Student: The target is a transposase zinc-binding domain-containing protein from Pirellulaceae: MNVPTASLAAASDAMQQLNQQLNHLQRSIRQAIEAYLHSMVGQSFGTVAENQQFVRSVQALLESHGLRVRCPECGHPAILRCSRSRGSVGGVFVFDHYIQGRRTFHGGGSTLPKVSVIAKPARRSASAAS

The starting binder is an antibody Fv: VH: QVQLQESGPGLVKPSETLSLTCTVSGFNLSYYEWHWVRQAPGKGLEWLGVIDSLGETWYNTPFTSRLTISVDTSKNQFSLKLSSVTAADTAVYYCARDDFDGFDHWGQGTLVTVSS VL: EIVLTQSPDFQSVTPKEKVTITCRASQSVGSLLHWYQQKPDQSPKLLIKHATTLESGIPSRFSGSGSGTDFTLTINSLEAEDAATYYCQQGLLSPFTFGQGTKLEIK

Where do they meet?

Tutor: At an arginine-rich site spanning a helix, several strands and nearby loops. Every structure and binding outcome here is computed, not measured. Numbering is sequential along each chain; binder residues carry VH or VL, and unmarked residues are the target's.

VH Ser30 and VH Tyr31 lie against the helix bearing Arg56 and Glu63. On the strands, VH Glu33, VH Trp58 and VL Phe96 gather around Tyr98, while VH Asp101 forms a salt bridge with Arg81. CDR-L3 makes backbone hydrogen bonds with Gly101 and Arg103.

Student: Each round is compared with the reference, the best design so far. What does VL Gly30Glu do in CDR-L1?

Tutor: It makes the design more likely to bind, by the model, and enters the reference. The glycine has no steady partner, whereas glutamate reaches Arg102 and forms a salt bridge. That pairing seems to outweigh the contacts lost by VH Asp99 with Arg56 and Arg81, and by VH Thr68 with Ala126.

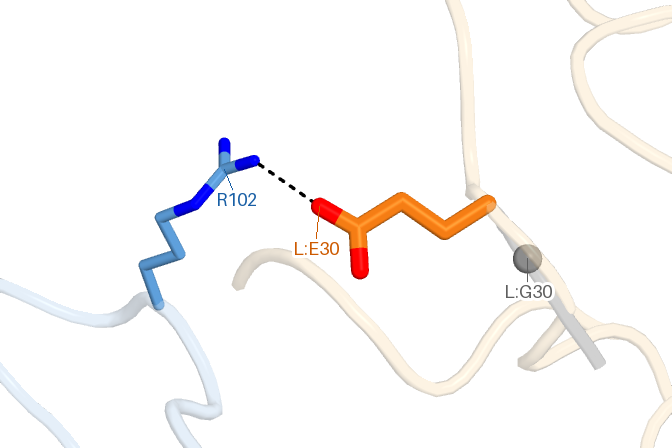
VL Gly30Glu beside target Arg102, with the old residue gray, the new one orange and the target's residues blue. In every panel, a dashed line is a polar contact in that particular model; the text goes by what most predictions agree on, which may be fewer bonds.

Student: What about VH Tyr59Arg in CDR-H2?

Tutor: The model rates it less likely to bind. Neither the reference's tyrosine nor the arginine holds a steady target contact, so the contacts don't explain the drop.

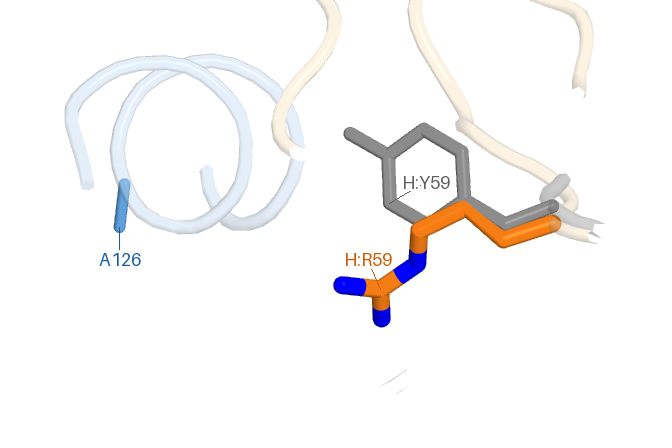
VH Tyr59Arg, shown with target Ala126.

Student: And VL Leu93Thr in CDR-L3?

Tutor: Binding is predicted to be less likely, so leucine stays. It rests against Arg102, while threonine only grazes that residue and Gly101. The longer, nonpolar side chain probably covers the arginine's hydrocarbon stem better.

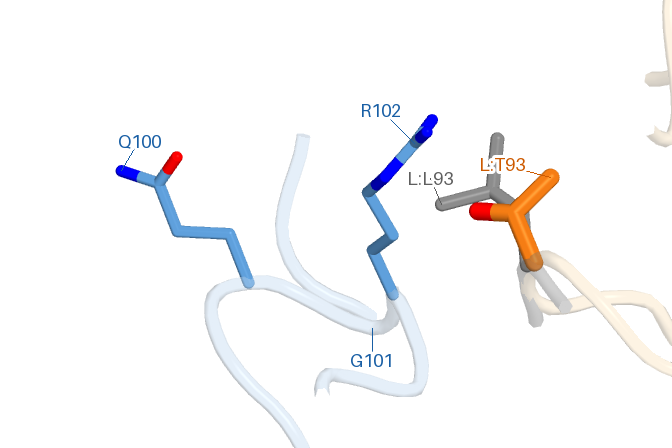
VL Leu93Thr with target Gln100, Gly101 and Arg102.

Student: How does VH Ser30Asn fare in CDR-H1?

Tutor: It is less likely to bind, by the model. Asparagine keeps serine's packing against Glu63 and adds a hydrogen bond, and CDR-H3 gains salt bridges with Arg56 and Arg81. However, VH Tyr31 loses its packing against Arg81, as does VH Trp58 against Tyr98. Those losses may cost more than the polar contacts return.

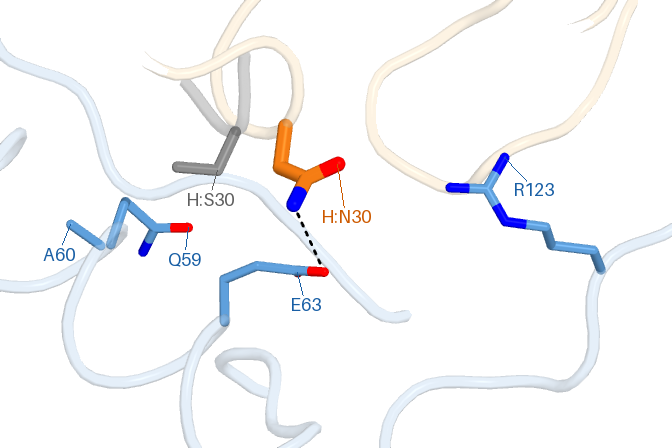
VH Ser30Asn with target Gln59, Ala60 and Glu63.

Student: What happens with VH Trp58Arg in CDR-H2?

Tutor: The predicted chance of binding hardly moves, and the reference stands. Tryptophan touches Tyr98, Gln100 and Gly101. Arginine keeps only Tyr98, which VH Asp52 stops touching. The broad ring appears dispensable in this pose.

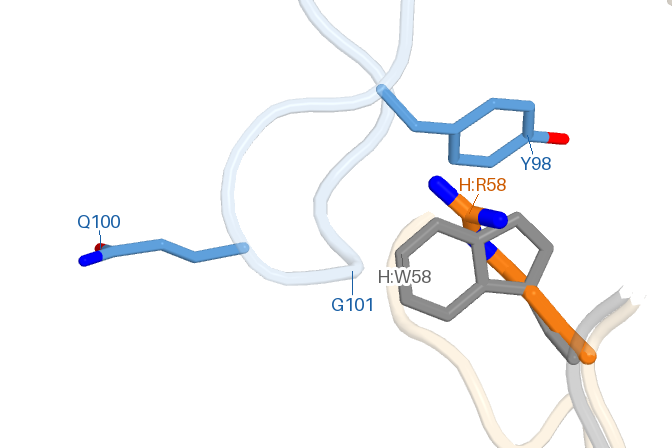
VH Trp58Arg with target Tyr98, Gln100 and Gly101.

Student: Suppose VH Tyr31Gly and VH Glu33Tyr in CDR-H1 come together with VH Val50Glu in CDR-H2?

Tutor: That design is more likely to bind, by the model, and becomes the reference. The pose shifts. VH Tyr31's contacts with Arg56, Gln59, Ile79 and Arg81 give way to a hydrogen bond between the glycine backbone and Glu63. VH Tyr33 lies against Ile79 and Tyr98. VH Glu50, replacing a valine with no steady contact, takes over VH Glu33's hydrogen bond to Tyr98 and salt bridge with Arg103.

CDR-H2 loses some packing, but VH Asp52 now pairs with Arg68 and VH Ser30 hydrogen-bonds to Glu63. Moving the acid plausibly lets a ring cover nonpolar surface while preserving the polar bonds, though no single change can take the credit.

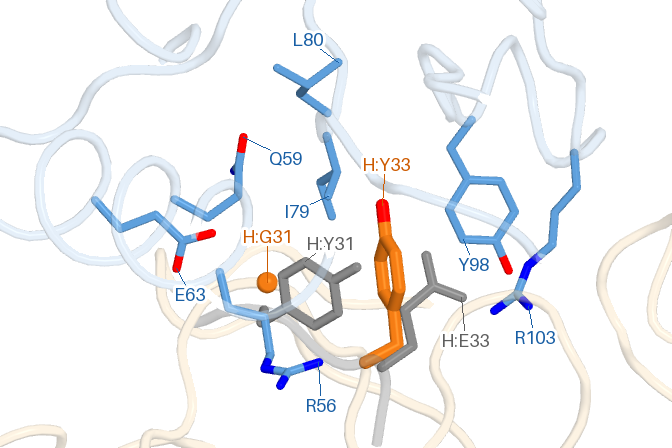
VH Tyr31Gly and VH Glu33Tyr with target Arg56, Glu63, Ile79, Tyr98 and Arg103.

Student: What of VH Glu50Phe and VH Trp58Thr, plus VH Asp98Tyr in CDR-H3?

Tutor: The model finds this far less likely to bind, and none carries forward. Both acids form salt bridges with Arg103 in the reference. In the shifted pose, VH Phe50 touches Tyr98 without a hydrogen bond, VH Tyr98 merely leans on Arg103, and VH Thr58 loses the tryptophan's contacts. Removing Arg103's charge partners is a plausible cause, but this round doesn't separate the changes.

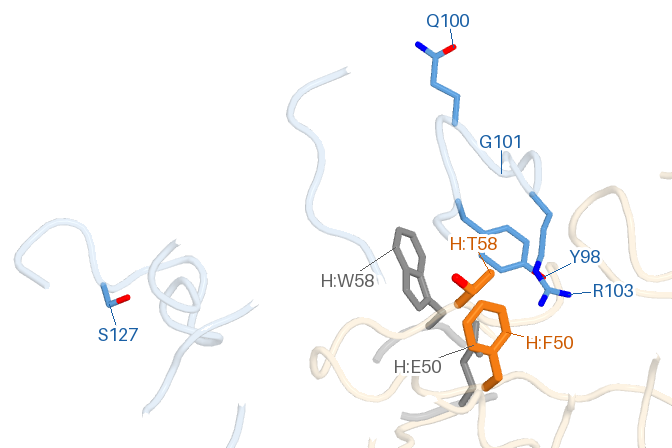
VH Glu50Phe and VH Trp58Thr with target Tyr98, Gln100, Gly101 and Arg103.

Student: How about VH Asp101Ala in CDR-H3?

Tutor: It is about as likely to bind, by the model, so the reference is unchanged. Aspartate pairs with Arg81, while alanine has no lasting contact. That salt bridge apparently adds little, perhaps because pairing charges also means stripping water from them.

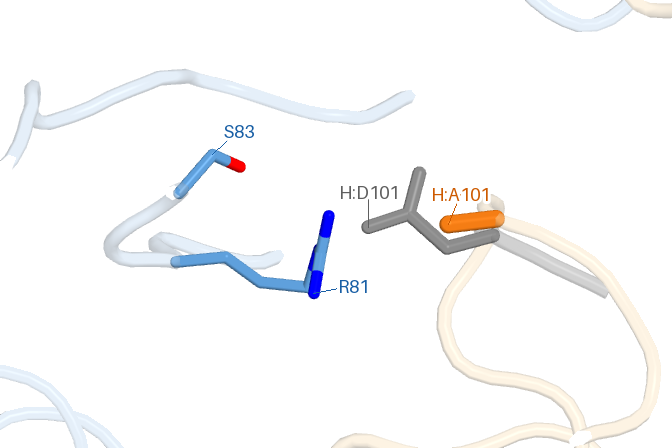
VH Asp101Ala with target Arg81 and Ser83.

Student: And VH Ser53Glu and VH Leu54Val in CDR-H2, with VL Phe96Asn in CDR-L3?

Tutor: Binding becomes far less likely in the prediction, and the set is dropped. In the reference, VH Ser53 hydrogen-bonds to Glu63, VH Leu54 nestles among Glu63, Gly66, Arg68 and Lys120, and VL Phe96 touches Tyr98 and Arg103. The variant cannot be placed reliably, so its contacts are unknown. Repulsion from Glu63 and lost packing are only possibilities.

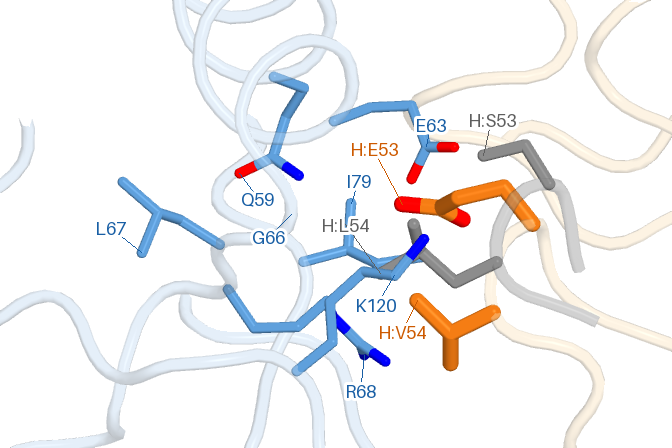
VH Leu54Val and VH Ser53Glu with target Glu63, Gly66, Arg68 and Lys120.

Student: Back in CDR-H1, what does VH Ser30Arg give?

Tutor: A design less likely to bind, by the model. Arginine still touches Ala60 and Glu63 and adds Ser64, but it loses serine's hydrogen bond to Glu63 and forms no salt bridge. Since asparagine also does worse, small size may matter here.

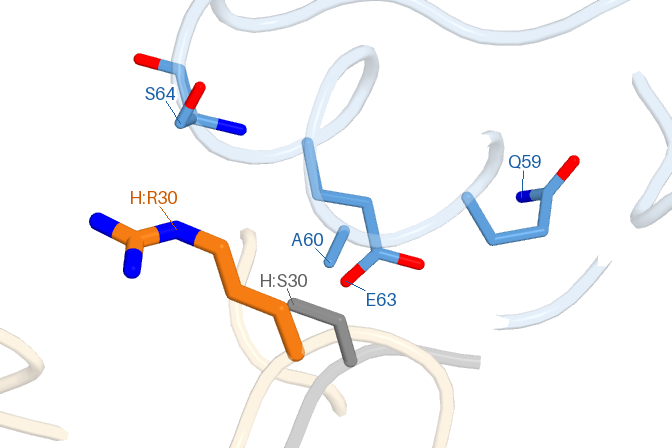
VH Ser30Arg with target Ala60, Glu63 and Ser64.

Student: What about VH Asp101Gly in CDR-H3?

Tutor: By the model, it is far more likely to bind, and it becomes the reference. Glycine gives up the Arg81 salt bridge and only brushes Arg103, but the pose shifts. VH Tyr32 and VH Phe100 settle against Arg81, VH Trp58 leaves Tyr98 for Ser125, and VH Glu50 loses its bridge to Arg103. Alanine also removes the charge without this gain, so glycine's backbone freedom or lack of a side chain probably permits the new fit.

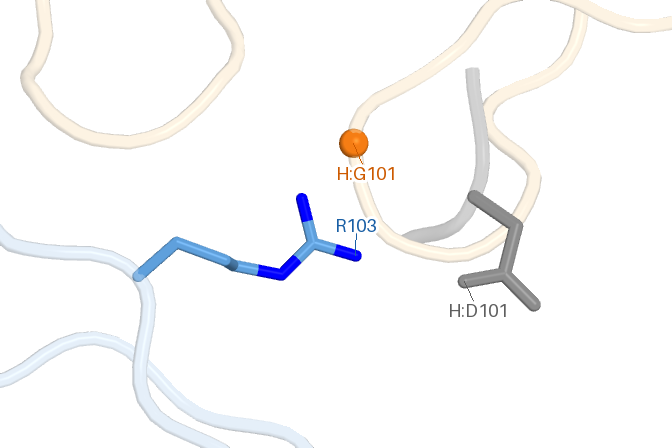
VH Asp101Gly near target Arg103, with the old binder laid onto the new pose.

Student: How does VH Tyr32Leu compare, in CDR-H1?

Tutor: The modelled likelihood of binding is much the same, and tyrosine stays. Leucine keeps the contact with Arg81 but loses Arg56, and VH Asp98 comes near the like-charged Asp96. A ring seems optional here.

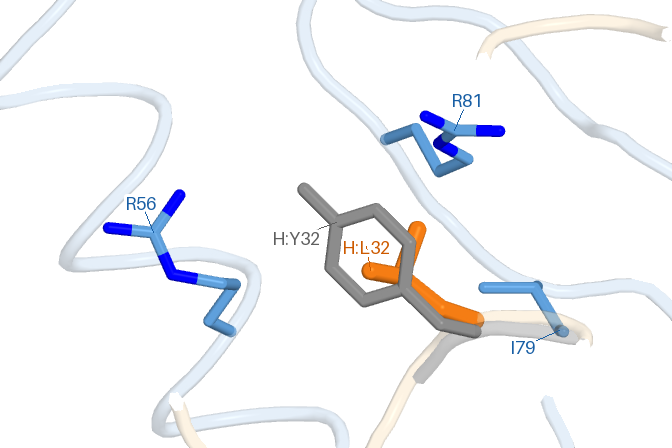
VH Tyr32Leu with target Arg56, Ile79 and Arg81.

Student: What if CDR-H2 takes VH Leu54Asp, VH Glu56Asp and VH Trp58His?

Tutor: The model judges that less likely to bind. VH Asp54 pairs with Arg68 but puts negative charge beside Glu63, where leucine packs in the reference. VH Asp56 trades contact with Pro121 for bridges to Arg68 and Lys120, and VH His58 touches Tyr98 instead of Ser125 and Ala126. VH Gly31 also loses its bond to Glu63. The disturbance around Glu63 may outweigh the new bridges, though no change is isolated.

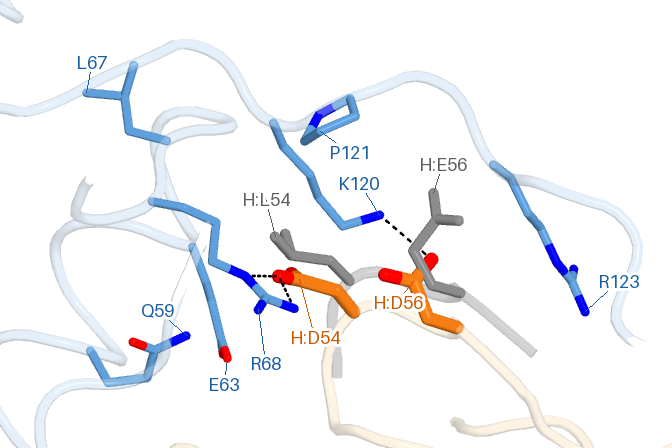
VH Leu54Asp and VH Glu56Asp with target Glu63, Arg68, Lys120 and Pro121.

Student: And VL Ser94Gly in CDR-L3?

Tutor: Binding is predicted to be about equally likely, so serine remains. Both residues hydrogen-bond to target Gly101 backbone to backbone, which needs no side chain and probably explains the tolerance. VH Trp58 loses Ser125 at no evident cost.

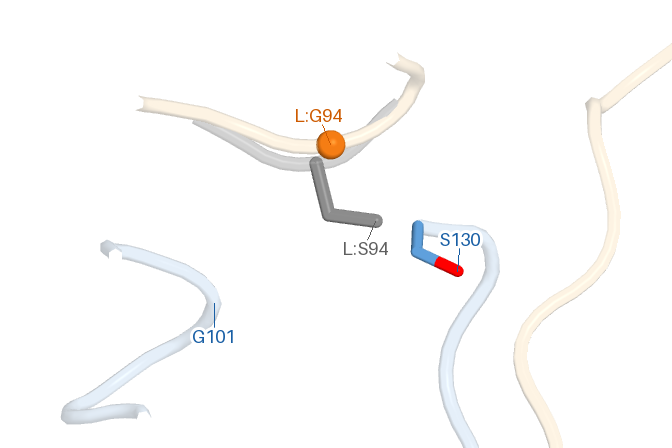
VL Ser94Gly with target Gly101 and Ser130.

Student: What does VH Tyr32Phe do in CDR-H1?

Tutor: It leaves the predicted chance of binding about level, and the reference holds. Either ring lies against Arg56 and Arg81, suggesting, as leucine does, that the hydroxyl contributes little.

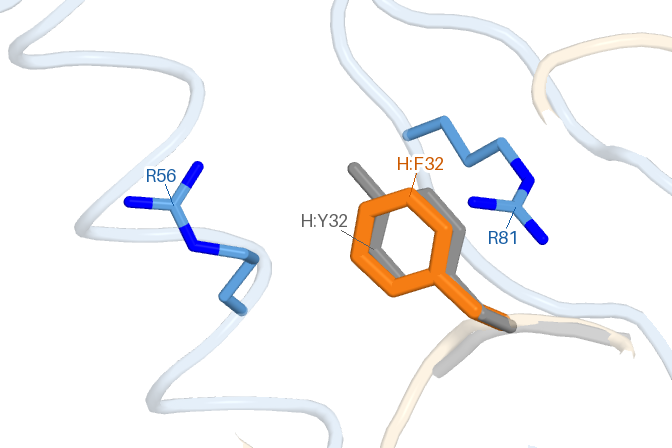
VH Tyr32Phe with target Arg56 and Arg81.

Student: And VH Gly101Glu in CDR-H3?

Tutor: That is less likely to bind, by the model, so glycine stays. Where glycine scarcely meets the target, glutamate pairs with Arg81 and hydrogen-bonds to Ser83, and VH Glu50 regains Arg103. Yet VH Tyr32 loses Arg81, and VH Phe100 loses Ser83 and Val94. The side chain seems to displace more useful packing by its neighbours.

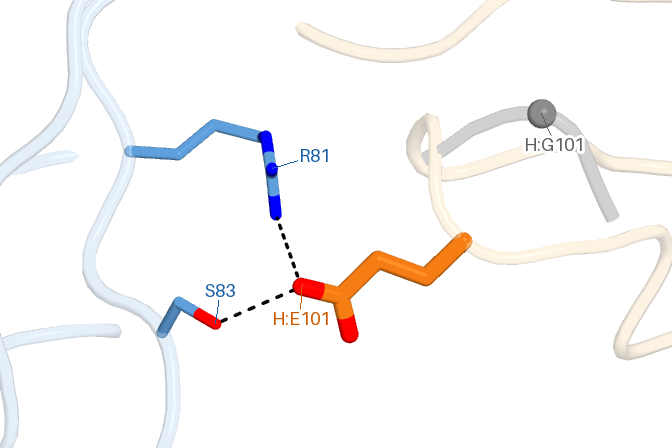
VH Gly101Glu near target Arg81 and Ser83, with the old binder laid onto the new pose.

Student: Which design ranks highest overall?

Tutor: The one carrying VL Gly30Glu, VH Tyr31Gly, VH Glu33Tyr, VH Val50Glu and VH Asp101Gly: VH: QVQLQESGPGLVKPSETLSLTCTVSGFNLSGYYWHWVRQAPGKGLEWLGEIDSLGETWYNTPFTSRLTISVDTSKNQFSLKLSSVTAADTAVYYCARDDFGGFDHWGQGTLVTVSS VL: EIVLTQSPDFQSVTPKEKVTITCRASQSVESLLHWYQQKPDQSPKLLIKHATTLESGIPSRFSGSGSGTDFTLTINSLEAEDAATYYCQQGLLSPFTFGQGTKLEIK

By the model, it is far more likely to bind than the start, and its interface is predicted with confidence.

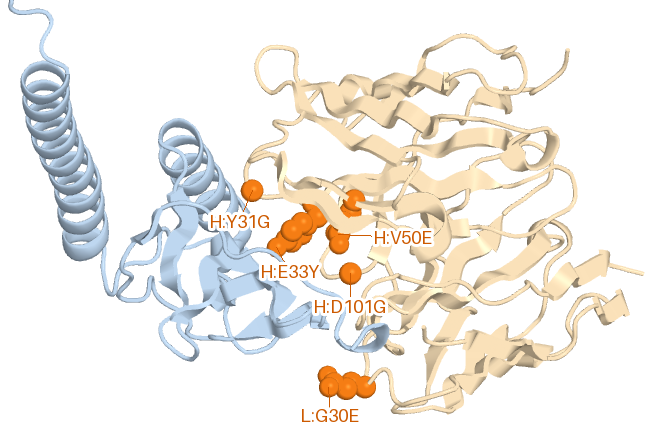
The whole final complex, target pale blue and binder pale orange, with side chains that differ from the start as orange spheres.

Student: So what does this target want from a binder?

Tutor: The predictions favor acids facing its arginines: VL Glu30 at Arg102, VH Asp52 at Arg68, VH Asp98 at Arg103, VH Asp99 at Arg81, and VH Glu50, which now pairs with Arg124 while hydrogen-bonding to Tyr98. Of these, only VL Glu30 is tested alone.

They also favor broad packing surfaces: VH Tyr33 and VL Phe96 on Tyr98, VH Phe100 across Arg81, Ser83, Val94 and Phe105, and VL Leu93 on Arg102, beside CDR-L3's backbone hydrogen bonds. Small residues appear to suit the approach to Glu63, where VH Ser30, VH Gly31 and VH Ser53 supply hydrogen bonds, and glycine is preferred at VH 101. VH 32 and VL 94 tolerate some variation.

The predictions argue against larger side chains at VH 30 and, less certainly, against acids near Glu63 or removing Arg103's acidic partners. Even on this positively charged site, they disfavor an extra salt bridge that comes at the expense of neighbouring packing.